Biochemist: The target is homoarginine-6-hydroxylase 2-ODD-C23.2 from Arabidopsis thaliana, with this sequence: MVIYHRKVVFTYVRAKRFYHFLNIEMVTDFKSLLPVIDISPLLAKCDDFDMAEDAGVVEVVGKLDRACRDVGFFYVIGHGISDDLINKVKEMTHQFFELPYEEKLKIKITPTAGYRGYQRIGVNFTSGKQDMHEAIDCYREFKQGKHGDIGKVLEGPNQWPGNPQEYKDLMEKYIKLCTDLSRNILRGISLALGGSPYEFEGKMLRDPFWVMRIIGYPGVNQENVIGCGAHTDYGLLTLINQDDDKTALQVKNVDGDWIPAIPIPGSFICNIGDMLTILSNGVYQSTLHKVINNSPKYRVCVAFFYETNFEAEVEPLDIFKEKHPRKETSQVAKRVVYGQHLINKVLTTFANLVENS

The starting design is an 88-residue minibinder: SEELIKQAEWLLKEVKYLIFRARMLMEQGDLEEARRLLQEATELINKAQEIVDRALKLNPDSEEAKRLLEEVKKAIDRLEQLLEEIKN

Structural biologist: All the structures and binding effects we discuss are computed, not measured.

Biochemist: What does E9K do, in the binder's first helix?

Structural biologist: Predicted binding is weaker than for the starting design. The substitution reverses a charge, but neither version has a reliable placement on the target, so contacts cannot explain the difference. The starting design remains the running best.

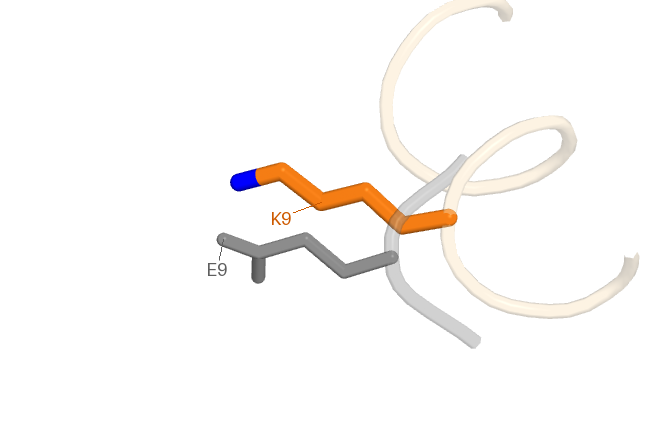
Close-up of E9K, with the old side chain gray and the new one orange; target residues, blue when shown, are too distant to appear. The close-ups each come from a single predicted structure, whose polar contacts are dashed; the text counts only contacts that most of the models share.

Biochemist: And K16Y, further along that helix?

Structural biologist: That design is also a poorer predicted binder, so Lys16 stays. An aromatic ring replaces a flexible, positive side chain, but how the binder docks remains uncertain with either.

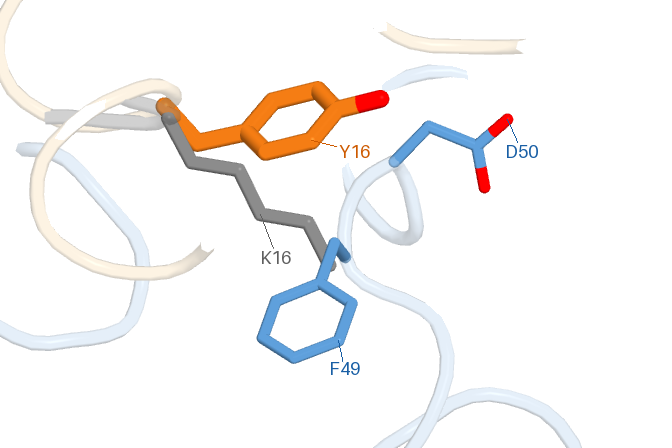
K16Y beside target Phe49 and Asp50, with the old binder superimposed on the new pose.

Biochemist: What happens with E9D?

Structural biologist: The modelled interaction gets stronger, and this becomes the running best. The binder now takes up a defined position, although its Asp9 makes no consistent contact with the target. Aspartate keeps glutamate's charge on a shorter side chain; the contacts do not reveal why that helps.

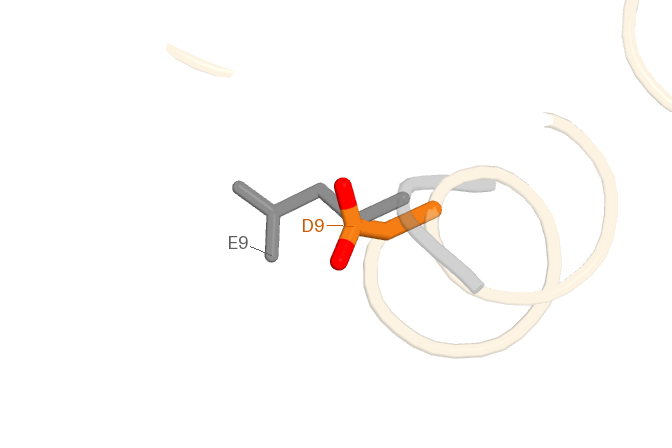
The E9D substitution, with no target residue near enough to show.

Biochemist: With Asp9 in place, how does E14N fare?

Structural biologist: Predicted binding is much weaker. Binder Glu14, also in the first helix, has no steady partner on the target, yet with neutral asparagine there the docking becomes uncertain. The negative charge may matter even without a persistent salt bridge.

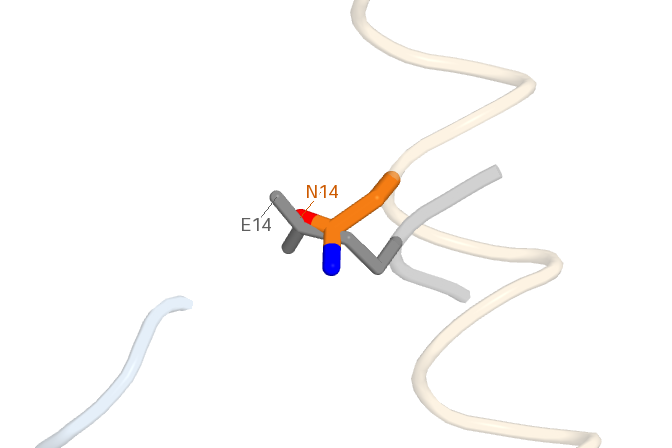
The E14N substitution, with no target residue within drawing range.

Biochemist: What about E14S?

Structural biologist: It too gives a far poorer predicted binder than the running best. Serine is small, polar and uncharged, and again the binder loses its defined placement. Both neutral replacements suggest that the acid is useful, and Glu14 stays.

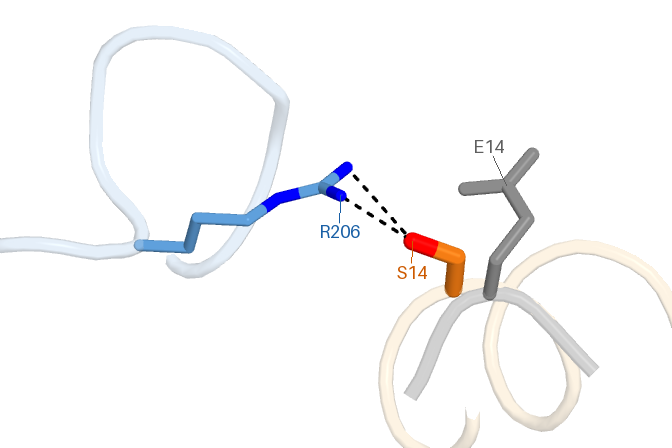
E14S shown with target Arg206.

Biochemist: And E14D?

Structural biologist: The modelled interaction gets much stronger, so Asp14 joins Asp9 in the running best. Where glutamate has no lasting contact, aspartate forms a salt bridge with target Arg206. Taken together, the variants suggest that this position needs a negative charge held close to the helix. The gain comes even though binder Lys13 now sits near target Arg187, another positive charge.

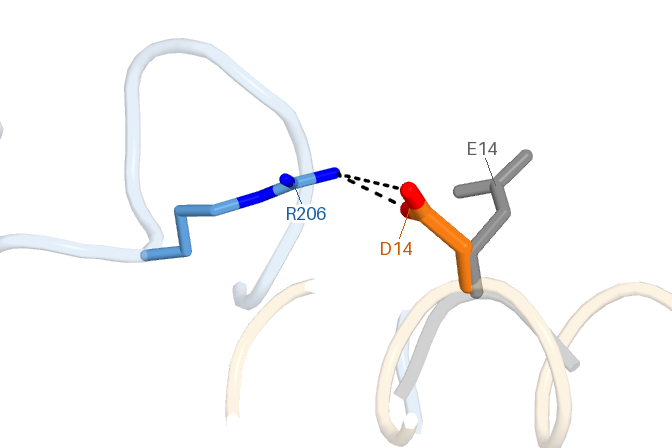
E14D shown with target Arg206.

Biochemist: What does R78W do, over in the binder's third helix?

Structural biologist: Predicted binding is far weaker, and Arg78 is kept. This arginine lies against target Phe49 and forms a salt bridge with target Asp50. Tryptophan offers a broad packing surface but no charge, and with it the binder has no dependable pose. The lost charge pairing, the added bulk or both could be responsible.

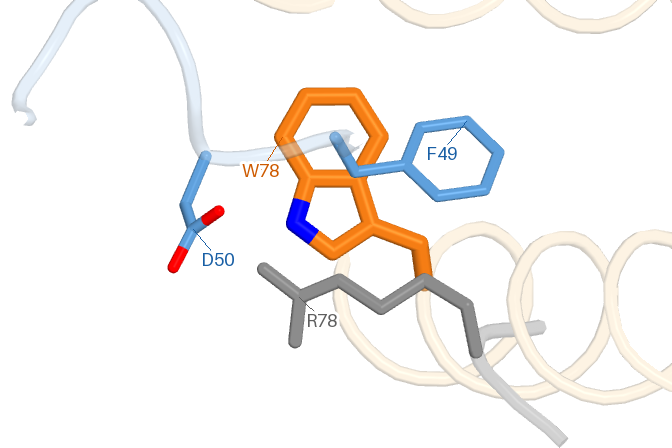
R78W beside target Phe49 and Asp50.

Biochemist: How about R23H+A75F?

Structural biologist: The pair makes a much poorer predicted binder, and neither substitution is carried forward. In the running best, Arg23 on the first helix forms salt bridges with target Asp50 and Glu53, while Ala75 on the third rests against target Phe49. After the change, the placement is unreliable. Histidine is shorter than arginine and mostly neutral, and phenylalanine may crowd a space that suits alanine, but their effects cannot be separated.

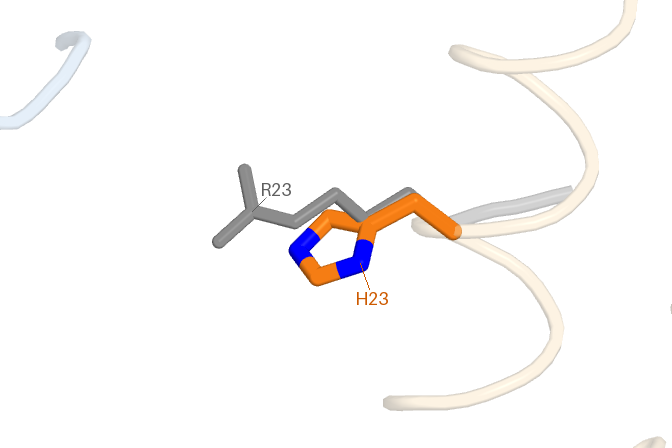
R23H, with the old binder overlaid on the new pose and no target residue close enough to draw.

Biochemist: What does A75D do by itself?

Structural biologist: The modelled interaction gets much weaker, so Ala75 stays. Its methyl group touches target Phe49, whereas aspartate leaves the docking unresolved. A carboxylate is costly to remove from water, and pressing one against a nonpolar ring probably offers little in return.

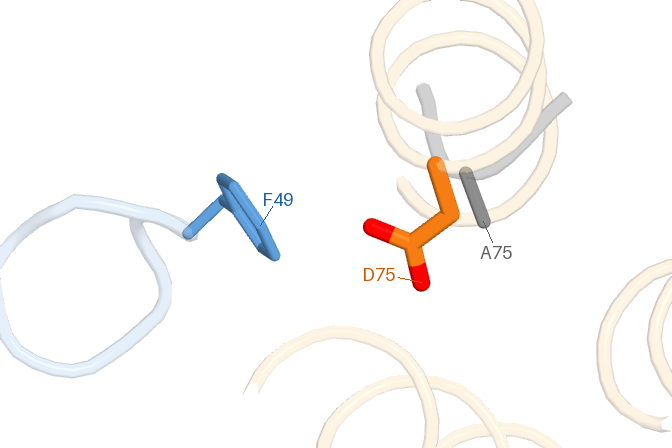
A75D next to target Phe49.

Biochemist: Back in the first helix, what about D9V?

Structural biologist: Predicted binding is much weaker, and Asp9 is retained. Neither side chain contacts the target consistently, but the interface rearranges elsewhere. Binder Tyr17 moves from target Ser196 to Tyr198, and binder Phe20 and Met24 gain packing against target Gly195 and Ile319, respectively. Meanwhile, binder Trp10 loses its packing against target Asp207. Aspartate is favored over glutamate, lysine and valine here, which suggests a preference for a short acid, though no direct contact accounts for it in this design.

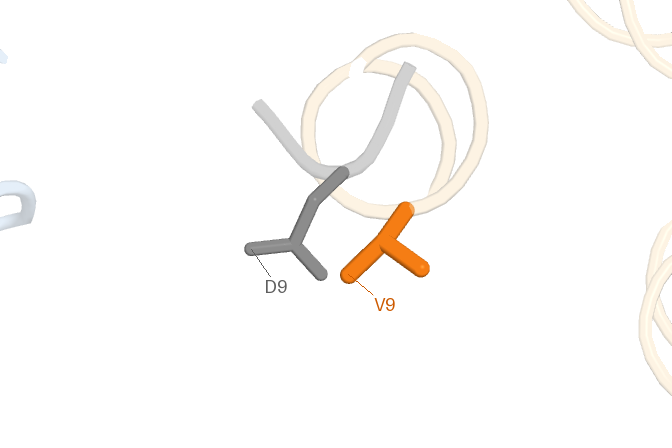
The D9V substitution, with no target residue close enough to appear.

Biochemist: How does K16Q compare with the running best?

Structural biologist: It is a far poorer predicted binder, so Lys16 remains. The lysine packs against target Phe49 and Tyr198, although it lies near the target's positive Arg187. Glutamine keeps that packing, removes the like-charge pairing, and hydrogen-bonds to Tyr198 and the Phe49 backbone. Those local changes look favorable and do not explain the result. However, the whole binder shifts, with its Trp10 leaving target Asp207 and its Tyr17 leaving target Ser196. The shift may cost more than the new contacts supply.

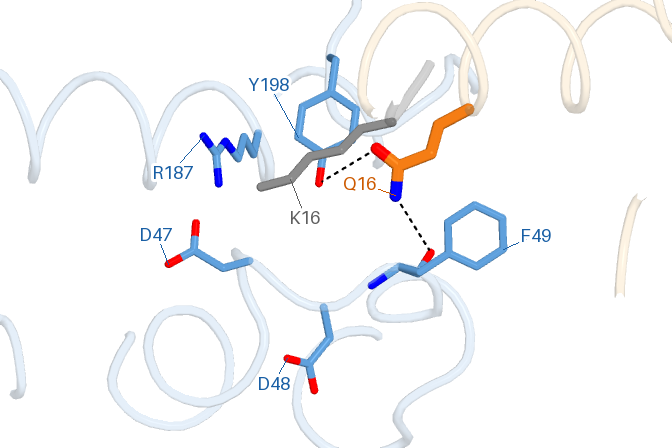
K16Q among target Asp47, Asp48, Phe49, Arg187 and Tyr198.

Biochemist: What comes of K13V+R21Y?

Structural biologist: Predicted binding is much stronger, and both substitutions enter the running best. In the first helix, binder Lys13 has a salt bridge with target Glu201 but sits close to target Arg183 and Arg187. Valine gives up that bridge, removes the likely repulsion, and packs against target Tyr198 and Glu201.

Further along the helix, Arg21 has no regular partner. Tyrosine there lies against target Ser196 and Ile319, and hydrogen-bonds to target Glu199 and the Ser196 backbone, a mixed surface that suits a ring with a polar tip. Elsewhere, binder Asp9 gains a salt bridge with target Arg183, and binder Tyr17 moves from target Ser196 to Tyr198. Either substitution could plausibly help, but neither can be credited alone.

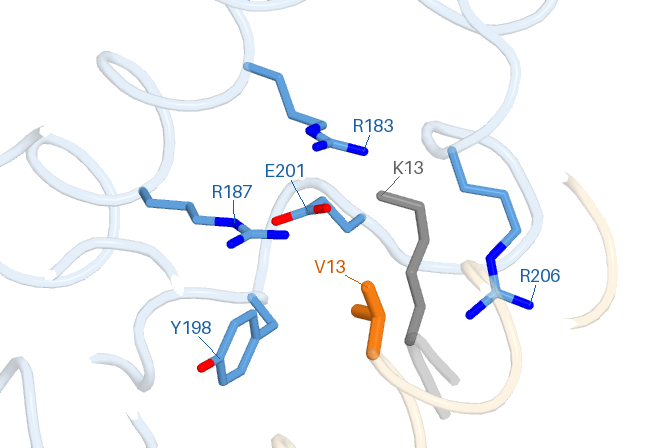
K13V with target Arg183, Arg187, Tyr198, Glu201 and Arg206.

Biochemist: From there, what does V13E+R78K do?

Structural biologist: The modelled interaction gets weaker, so Val13 and Arg78 stay. Binder Glu13 forms a salt bridge with target Arg187, but loses valine's packing and approaches the target's negative Glu201. With both charges nearby on the target, lysine and glutamate each meet a like charge, which may be why a neutral residue suits this position.

Binder Lys78 preserves arginine's contacts with target Phe49 and Asp50. Elsewhere, the salt bridges from binder Lys6 to target Asp207 and from binder Asp9 to target Arg183 disappear, as does the hydrogen bond from binder Trp10 to the backbone of target Arg206. The loss cannot be assigned to just one substitution.

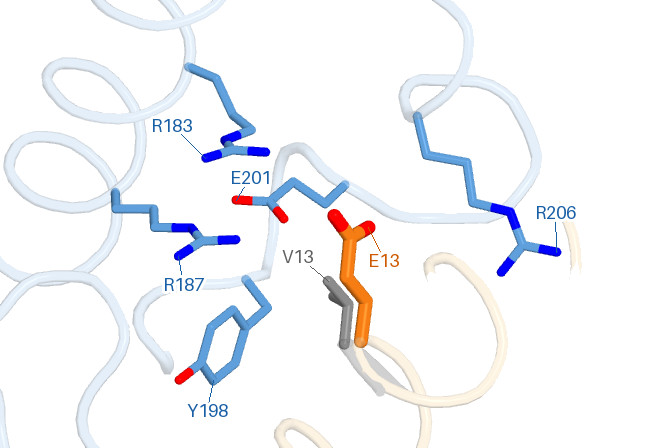
V13E with target Arg183, Arg187, Tyr198, Glu201 and Arg206.

Biochemist: And K16Y+Y21A?

Structural biologist: That design is a poorer predicted binder, and the running best is unchanged. Binder Tyr16 still packs against target Phe49 and Tyr198, but lacks lysine's hydrogen bond to the backbone of target Asp47. Binder Ala21 keeps none of tyrosine's contacts with target Ser196, Glu199 and Ile319. The salt bridges made by binder Lys6 and Asp9 also go. Removing the ring at position 21 looks costly, but K16Y alone is unfavorable in the starting design, so both may contribute.

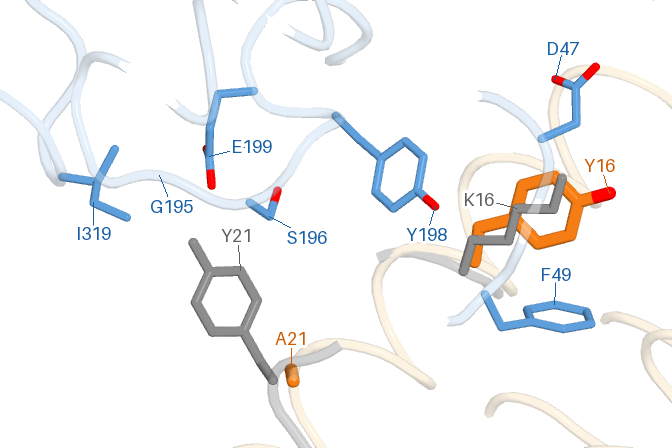
K16Y+Y21A with target residues including Asp47, Phe49, Ser196, Tyr198, Glu199 and Ile319.

Biochemist: Which design is best overall?

Structural biologist: The one carrying E9D+K13V+E14D+R21Y. It is a far better predicted binder than the starting design, and its interface is modelled with confidence.

Its sequence is: SEELIKQADWLLVDVKYLIFYARMLMEQGDLEEARRLLQEATELINKAQEIVDRALKLNPDSEEAKRLLEEVKKAIDRLEQLLEEIKN

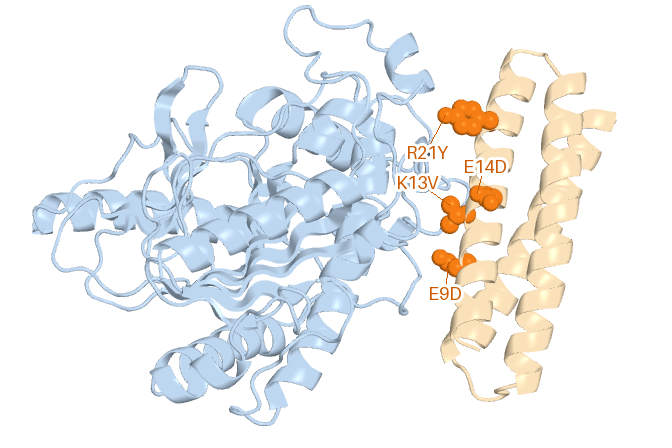
The whole final complex, with the target pale blue, the binder pale orange and the side chains that differ from the start as orange spheres.

Biochemist: So what does this target want from a binder?

Structural biologist: The predictions favor a first helix that matches the target's charges and packs closely against it. Short acids at binder positions 9 and 14 pair with target Arg183 and Arg206, while binder Lys6 and Trp10 engage the target's Arg206 and Asp207 region. A small nonpolar residue at 13 and tyrosine at 21 are favored as a pair. Together with binder Tyr17 and Phe20, they cover the target loop from Ser196 to Glu201.

Target Phe49 is the other focus, surrounded by binder Lys16, Ile19, the small Ala75 and Arg78. Beside it, long positive side chains meet the target's acids: binder Arg23 reaches Asp50 and Glu53, and binder Arg78 reaches Asp50.

The predictions disfavor lysine or valine at binder position 9, neutral polar residues at 14, glutamine or tyrosine at 16, an acid at 75 and tryptophan at 78. More tentatively, since the evidence comes from paired substitutions, they disfavor a charge at 13, alanine at 21, histidine at 23 and a bulky ring at 75. They also suggest judging new hydrogen bonds by what happens to the rest of the interface.